Side-chain replacements in a minibinder against a DUF7793 protein

The target is a DUF7793 domain-containing protein from Myxococcota.

Target sequence: MELREIVTRTERIWIADGIVHCVVLPTATHTLDDAHENSRAVDELAEGRKLPMLLDTRASRGLDRDARLYYVRPEAADRVSALAMLIDSQVGRMFGSFYTNVHRPPFPLRLFNSEGDALVWLKEQVV

Starting binder sequence: MTDEEFVELVKEVVKLKREQPDLPVGELMEYVKKNAPSKEVAELVLNLLREIKEEFGDNPDWLKYFD

All structures and effects described here come from computation, and none has been measured in an experiment.

1. D3Q, in the binder's first helix, is predicted to bind more weakly than the starting design, which is the reference until a mutant improves on it. Binder D3 lies against target S89, Q90 and V91 and hydrogen-bonds to the backbone of Q90 and V91, where a target helix begins. A short, negative side chain suits the exposed backbone NH groups at such a site. Glutamine is longer and neutral, which may spoil that fit, although the model cannot place this mutant reliably.

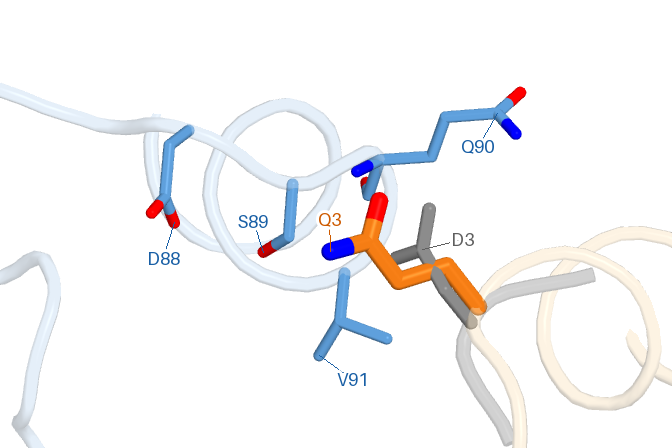
D3Q overlaid on the reference pose near target D88, S89, Q90 and V91, with the old side chain gray, the new one orange and target residues blue. Only one of the repeated predictions is pictured each time, with dashes for its possible hydrogen bonds; the text follows the consensus of the predictions, so the two can differ.

2. F66Y, in the loop at the binder's C-terminal end, underperforms the reference in silico. Binder F66 rests on target M94 and F98, both nonpolar. Tyrosine keeps the ring but adds a hydroxyl, which is costly to bury without a hydrogen-bond partner. That is a plausible cause, but the mutant has no dependable bound structure to confirm it. F66 stays.

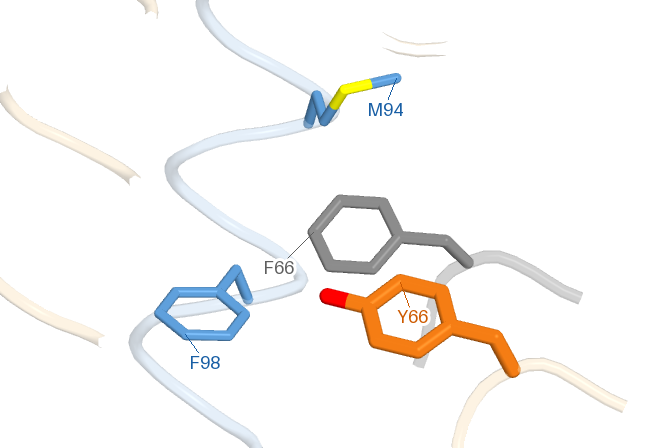
F66Y overlaid on the reference pose, beside target M94 and F98.

3. D3L is predicted to be harmful. Leucine branches at the same carbon as aspartate, but its side chain cannot accept hydrogen bonds from the backbone of target Q90 and V91. Its own contacts are uncertain, yet the result suggests that a roughly similar shape is not enough at binder position 3.

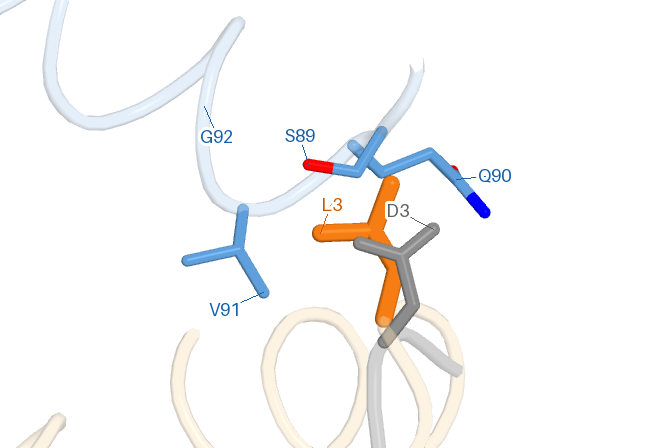
D3L overlaid on the reference pose, with target S89, Q90, V91 and G92.

4. E8K, in the first helix, is predicted to be harmless, coming out about level with the reference. Neither glutamate nor lysine makes lasting contact with the target here, which probably explains why the charge can be reversed. Elsewhere, binder V7 picks up target M94 and binder E55 settles against target H103, with no evident benefit. The replacement is not carried forward.

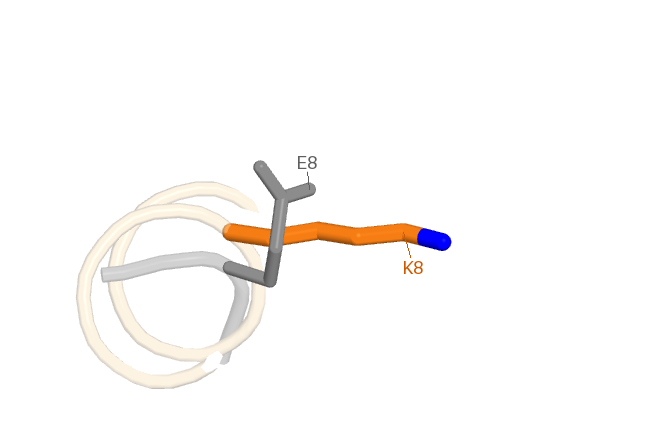
E8K, with no target residue near enough to be drawn.

5. V7K makes the design less likely to bind, by the model. Binder V7, on the first helix, touches target Q90, so unlike its neighbor at position 8 it belongs to the interface. A long, charged lysine may fit poorly where a compact nonpolar group sits, though its placement is too uncertain to tell. The reference keeps valine.

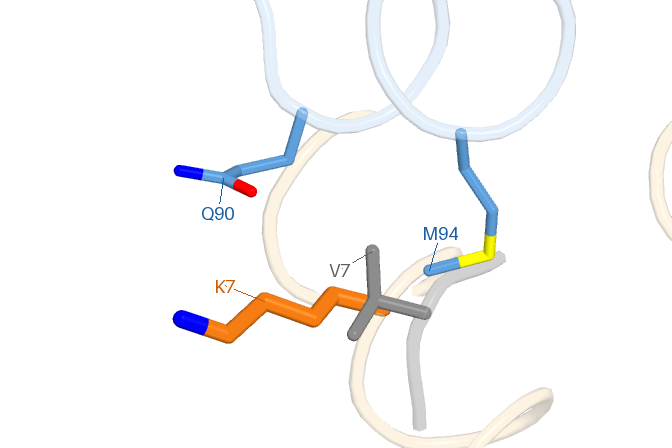
V7K beside target Q90 and M94.

6. D3H+E4K underperforms in silico. Histidine puts a ring in place of the carboxylate that meets the target backbone, while lysine reverses the charge of binder E4, which only grazes target Q90. The model settles on no clear complex. The other position 3 mutants make the loss of aspartate the likelier cause, but the two replacements cannot be separated here.

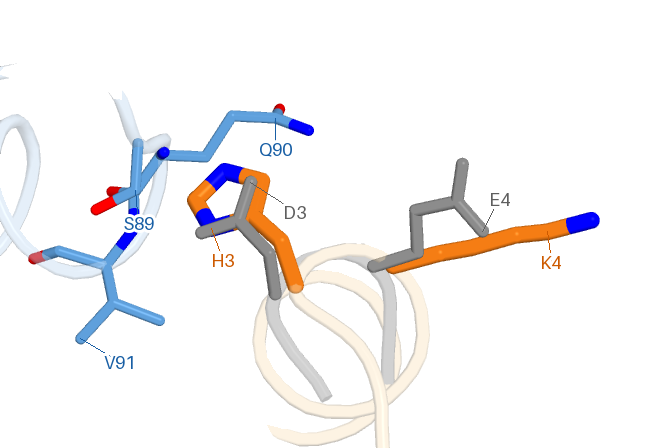
D3H+E4K overlaid on the reference pose, near target S89, Q90 and V91.

7. For D3Y, the predicted effect is negative. Tyrosine offers much more surface than aspartate, but its hydroxyl sits at the far end of a rigid ring, poorly placed to reproduce the hydrogen bonds to target Q90 and V91. No trustworthy contacts emerge for it, and extra bulk seems to be no substitute for the short acid.

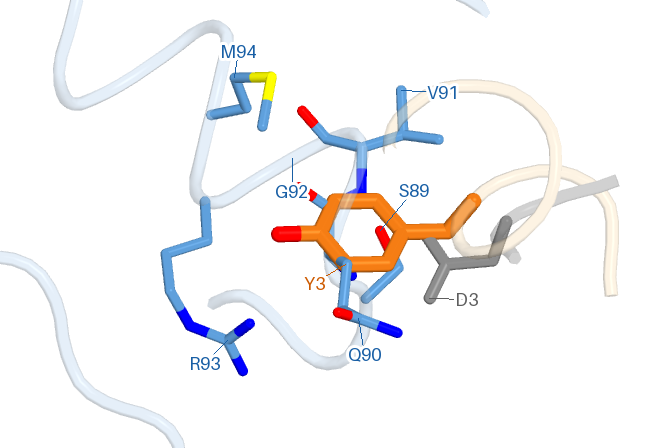
D3Y overlaid on the reference pose, along target residues S89 through M94.

8. D3L+R50Y is predicted to bind more weakly than the reference, still the starting design. Binder R50, in the third helix, has no persistent target partner, and the mutant's position on the target is unresolved. D3L is already unfavorable alone, so losing its backbone hydrogen bonds could account for the result. R50Y does not rescue it.

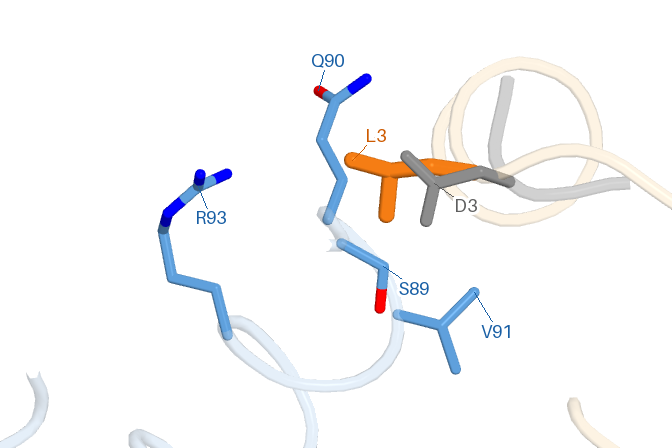
D3L from this pair, overlaid on the reference pose near target S89, Q90, V91 and R93.

9. N47R, in the third helix, is predicted to bind far more tightly and becomes the reference. Binder N47 has no stable contact with the target, whereas R47 lies against target F95. Arginine's length and flat guanidinium group suit an aromatic neighbor, so better reach may explain the gain. Other contacts shift too: in this complex, target R65 forms its salt bridge with binder E55 instead of binder E51.

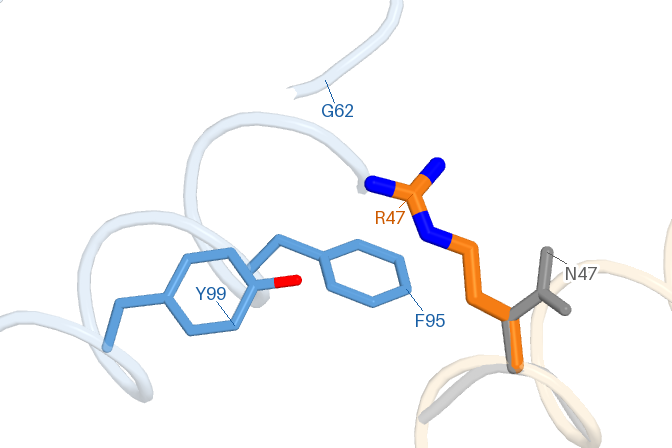
N47R near target G62, F95 and Y99, with the old binder overlaid on the new pose.

10. F56Y underperforms the new reference by a wide margin in silico. Binder F56, in the third helix, sits against target F98 and V102. As at binder position 66, the replacement brings a hydroxyl to a nonpolar contact, where it may crowd its neighbors or lose its water without compensation. The mutant cannot be placed with confidence, so this remains an inference.

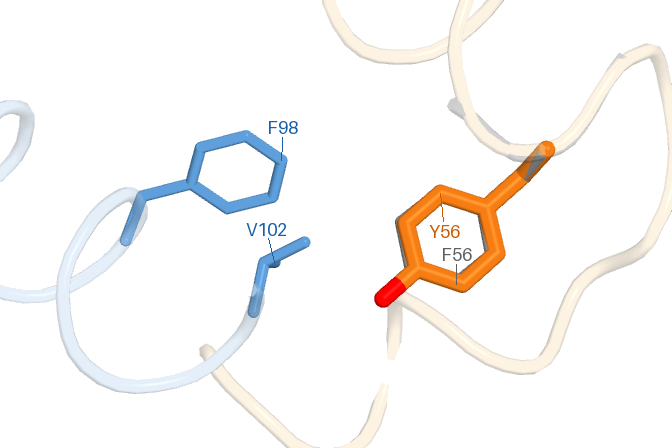
F56Y overlaid on the reference pose, beside target F98 and V102.

11. D3V+R47M is much less likely to bind, by the model. Valine cannot make the side-chain hydrogen bonds of binder D3 to target Q90 and V91, and methionine removes the arginine that lies on target F95. Either loss could matter, and with both together and no reliable structure, their shares are unknown.

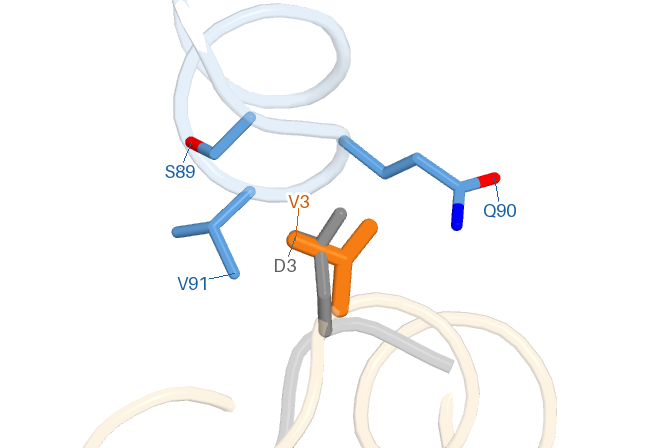
D3V from this pair, overlaid on the reference pose near target S89, Q90 and V91.

12. The predicted effect of L44F is strongly negative. In the reference, binder L44 on the third helix meets target V91. Phenylalanine is also hydrophobic, but it is larger and less adaptable in shape. The model leaves its contacts undetermined, and one reasonable reading is that this spot has too little room for a ring.

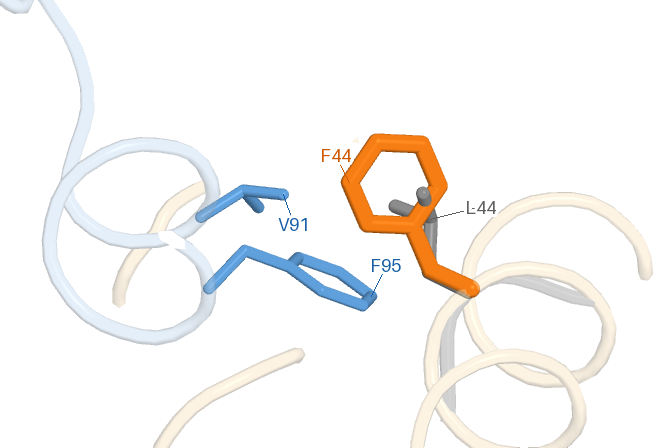
L44F overlaid on the reference pose, beside target V91 and F95.

13. D3L+F56Q is predicted to be very harmful. The pair removes both the aspartate that bonds to the target backbone and the ring that covers target F98 and V102. Polar glutamine is probably a poor match for that greasy surface, but no convincing complex is obtained, and this mutant does not isolate its effect.

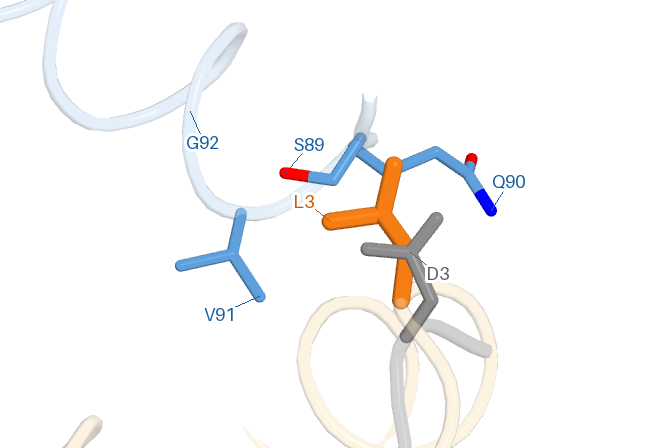
D3L from this pair, overlaid on the reference pose near target S89, Q90, V91 and G92.

14. With R47F, the design is predicted to bind far more weakly. An aromatic ring might seem a natural partner for target F95, yet the arginine contact gives way to no well-defined arrangement. Since asparagine and phenylalanine both fall well short of arginine, binder position 47 may need its reach, its positive charge or both. R47 stays.

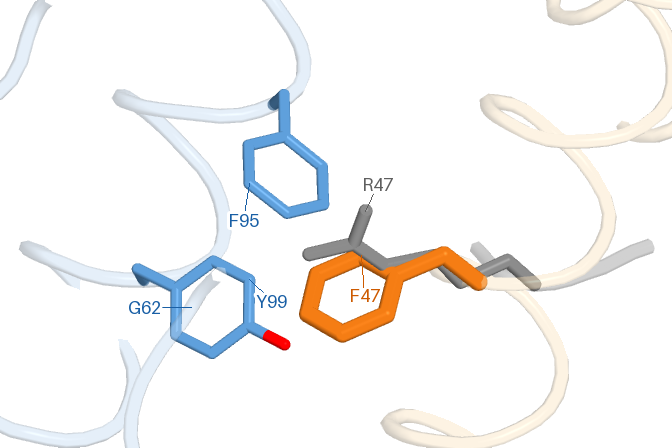
R47F with target G62, F95 and Y99.

15. F6Y+E55K greatly underperforms in silico. Binder F6, in the first helix, nestles among target V91, M94 and F95, where a hydroxyl may be unwelcome. Binder E55, in the third, forms a salt bridge with target R65 and a hydrogen bond to target H103, and lysine could repel that arginine. Both explanations are sensible, but the mutant's geometry is uncertain and neither replacement can be singled out.

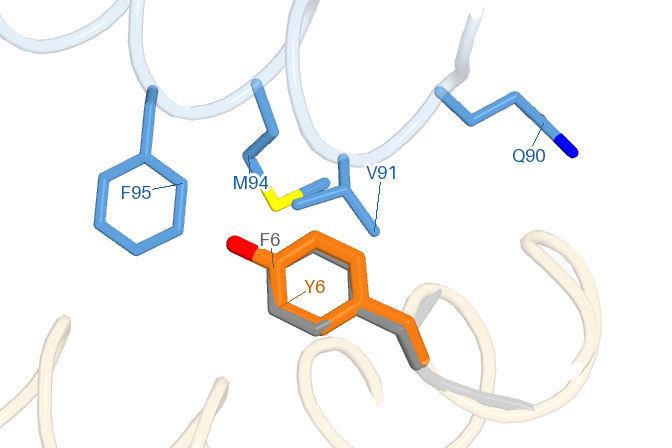
F6Y from this pair, overlaid on the reference pose near target Q90, V91, M94 and F95.

16. L48W leaves the design far less likely to bind, by the model. Binder L48, on the third helix, presses against target F95 and F98 in the middle of the hydrophobic patch. The much larger tryptophan may hold the two surfaces apart, echoing L44F, though there is no firm structure in which to check for a clash.

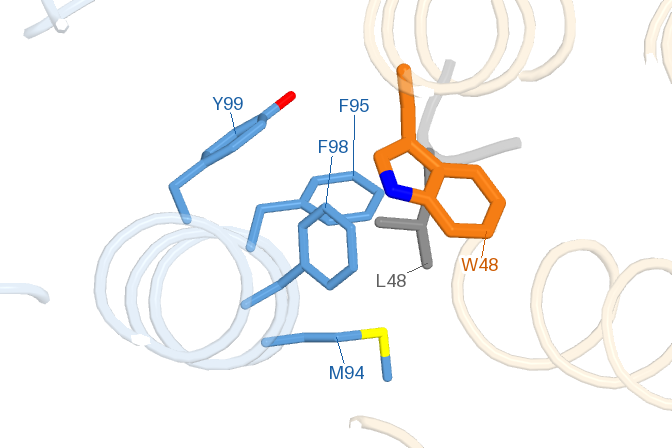
L48W among target M94, F95, F98 and Y99.

17. E51A, in the third helix, is predicted to be helpful and joins N47R in the reference. Binder E51 forms a salt bridge with target R68 and touches target Y99, while alanine keeps only the Y99 contact. The contacts alone do not explain the gain. Exposed salt bridges often contribute little, and alanine favors a helix and avoids shielding a charge from water, so the trade may be worthwhile.

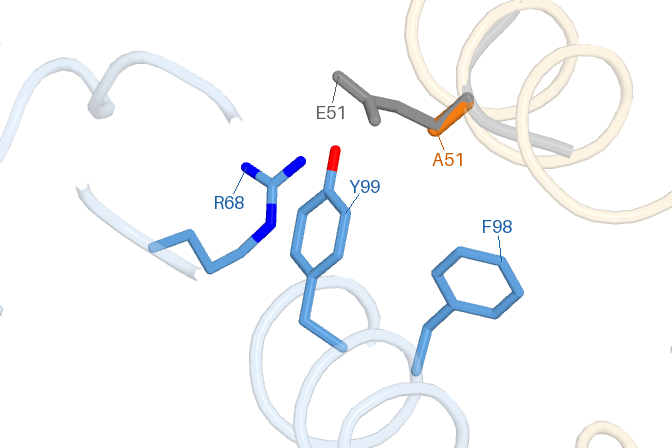
E51A with target R68, F98 and Y99.

18. M1S+Y65F outperforms the reference in silico, and both replacements are carried forward. Binder position 1, at the N-terminus, makes no sustained target contact as either residue. Binder position 65, in the fourth helix, rests on target N101 and V102 before and after. Dropping a hydroxyl beside nonpolar V102 could help, but the contacts are unchanged and neither replacement is tested alone, so the credit belongs to the pair.

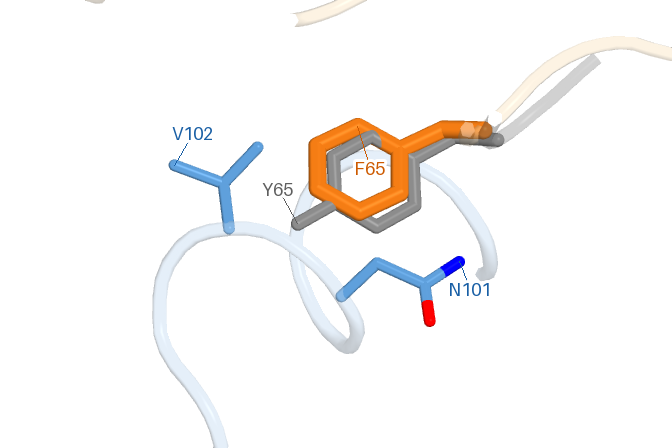
Y65F from this pair, beside target N101 and V102.

19. E55N is predicted to bind much more weakly than the updated reference and is not kept. Asparagine still touches target V102, but the salt bridge to target R65 and the hydrogen bond to target H103 disappear. Binder E54 also loses its contact with R65. The shorter, neutral side chain apparently cannot maintain this polar cluster, which suggests that glutamate's charge and length matter here.

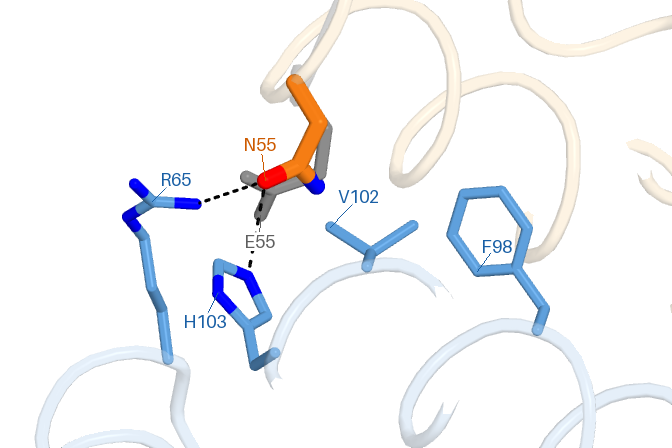
E55N with target R65, F98, V102 and H103.

The best design overall is mutant 18, which carries M1S+N47R+E51A+Y65F. It far outperforms the starting design in silico, and its interface is modelled with confidence.

Final binder sequence: STDEEFVELVKEVVKLKREQPDLPVGELMEYVKKNAPSKEVAELVLRLLRAIKEEFGDNPDWLKFFD

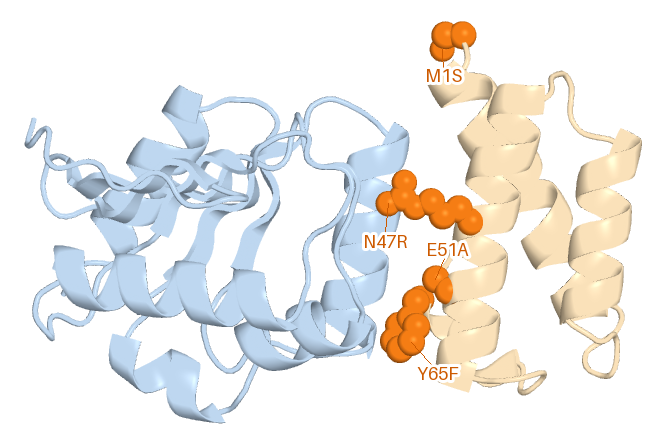
The whole final complex, with the target pale blue, the binder pale orange and the side chains that differ from the start as orange spheres.

The predictions favor a binder that covers the nonpolar helical face formed by target V91, M94, F95, F98 and V102 with closely fitted hydrophobic side chains. Binder F6, V10, L44, L48, I52, F56, F65 and F66 provide that cover, with V7 alongside at target Q90. Leucine is preferred to the larger rings tried at binder positions 44 and 48. Phenylalanine is preferred to tyrosine at 56 and 66, and paired replacements point the same way, less conclusively, at 6 and 65.

Around this patch, the predictions favor aspartate at binder position 3 for the backbone of target Q90 and V91, arginine at 47 for target F95, and glutamate at 55 for target R65 and H103. At binder position 51, a small alanine against target Y99 does better than glutamate despite the lost salt bridge, so each charged contact needs to be judged separately. By the model, the changes to avoid are giving up binder D3, R47 or E55, putting lysine at position 7, and adding bulk or hydroxyl groups to the hydrophobic contacts.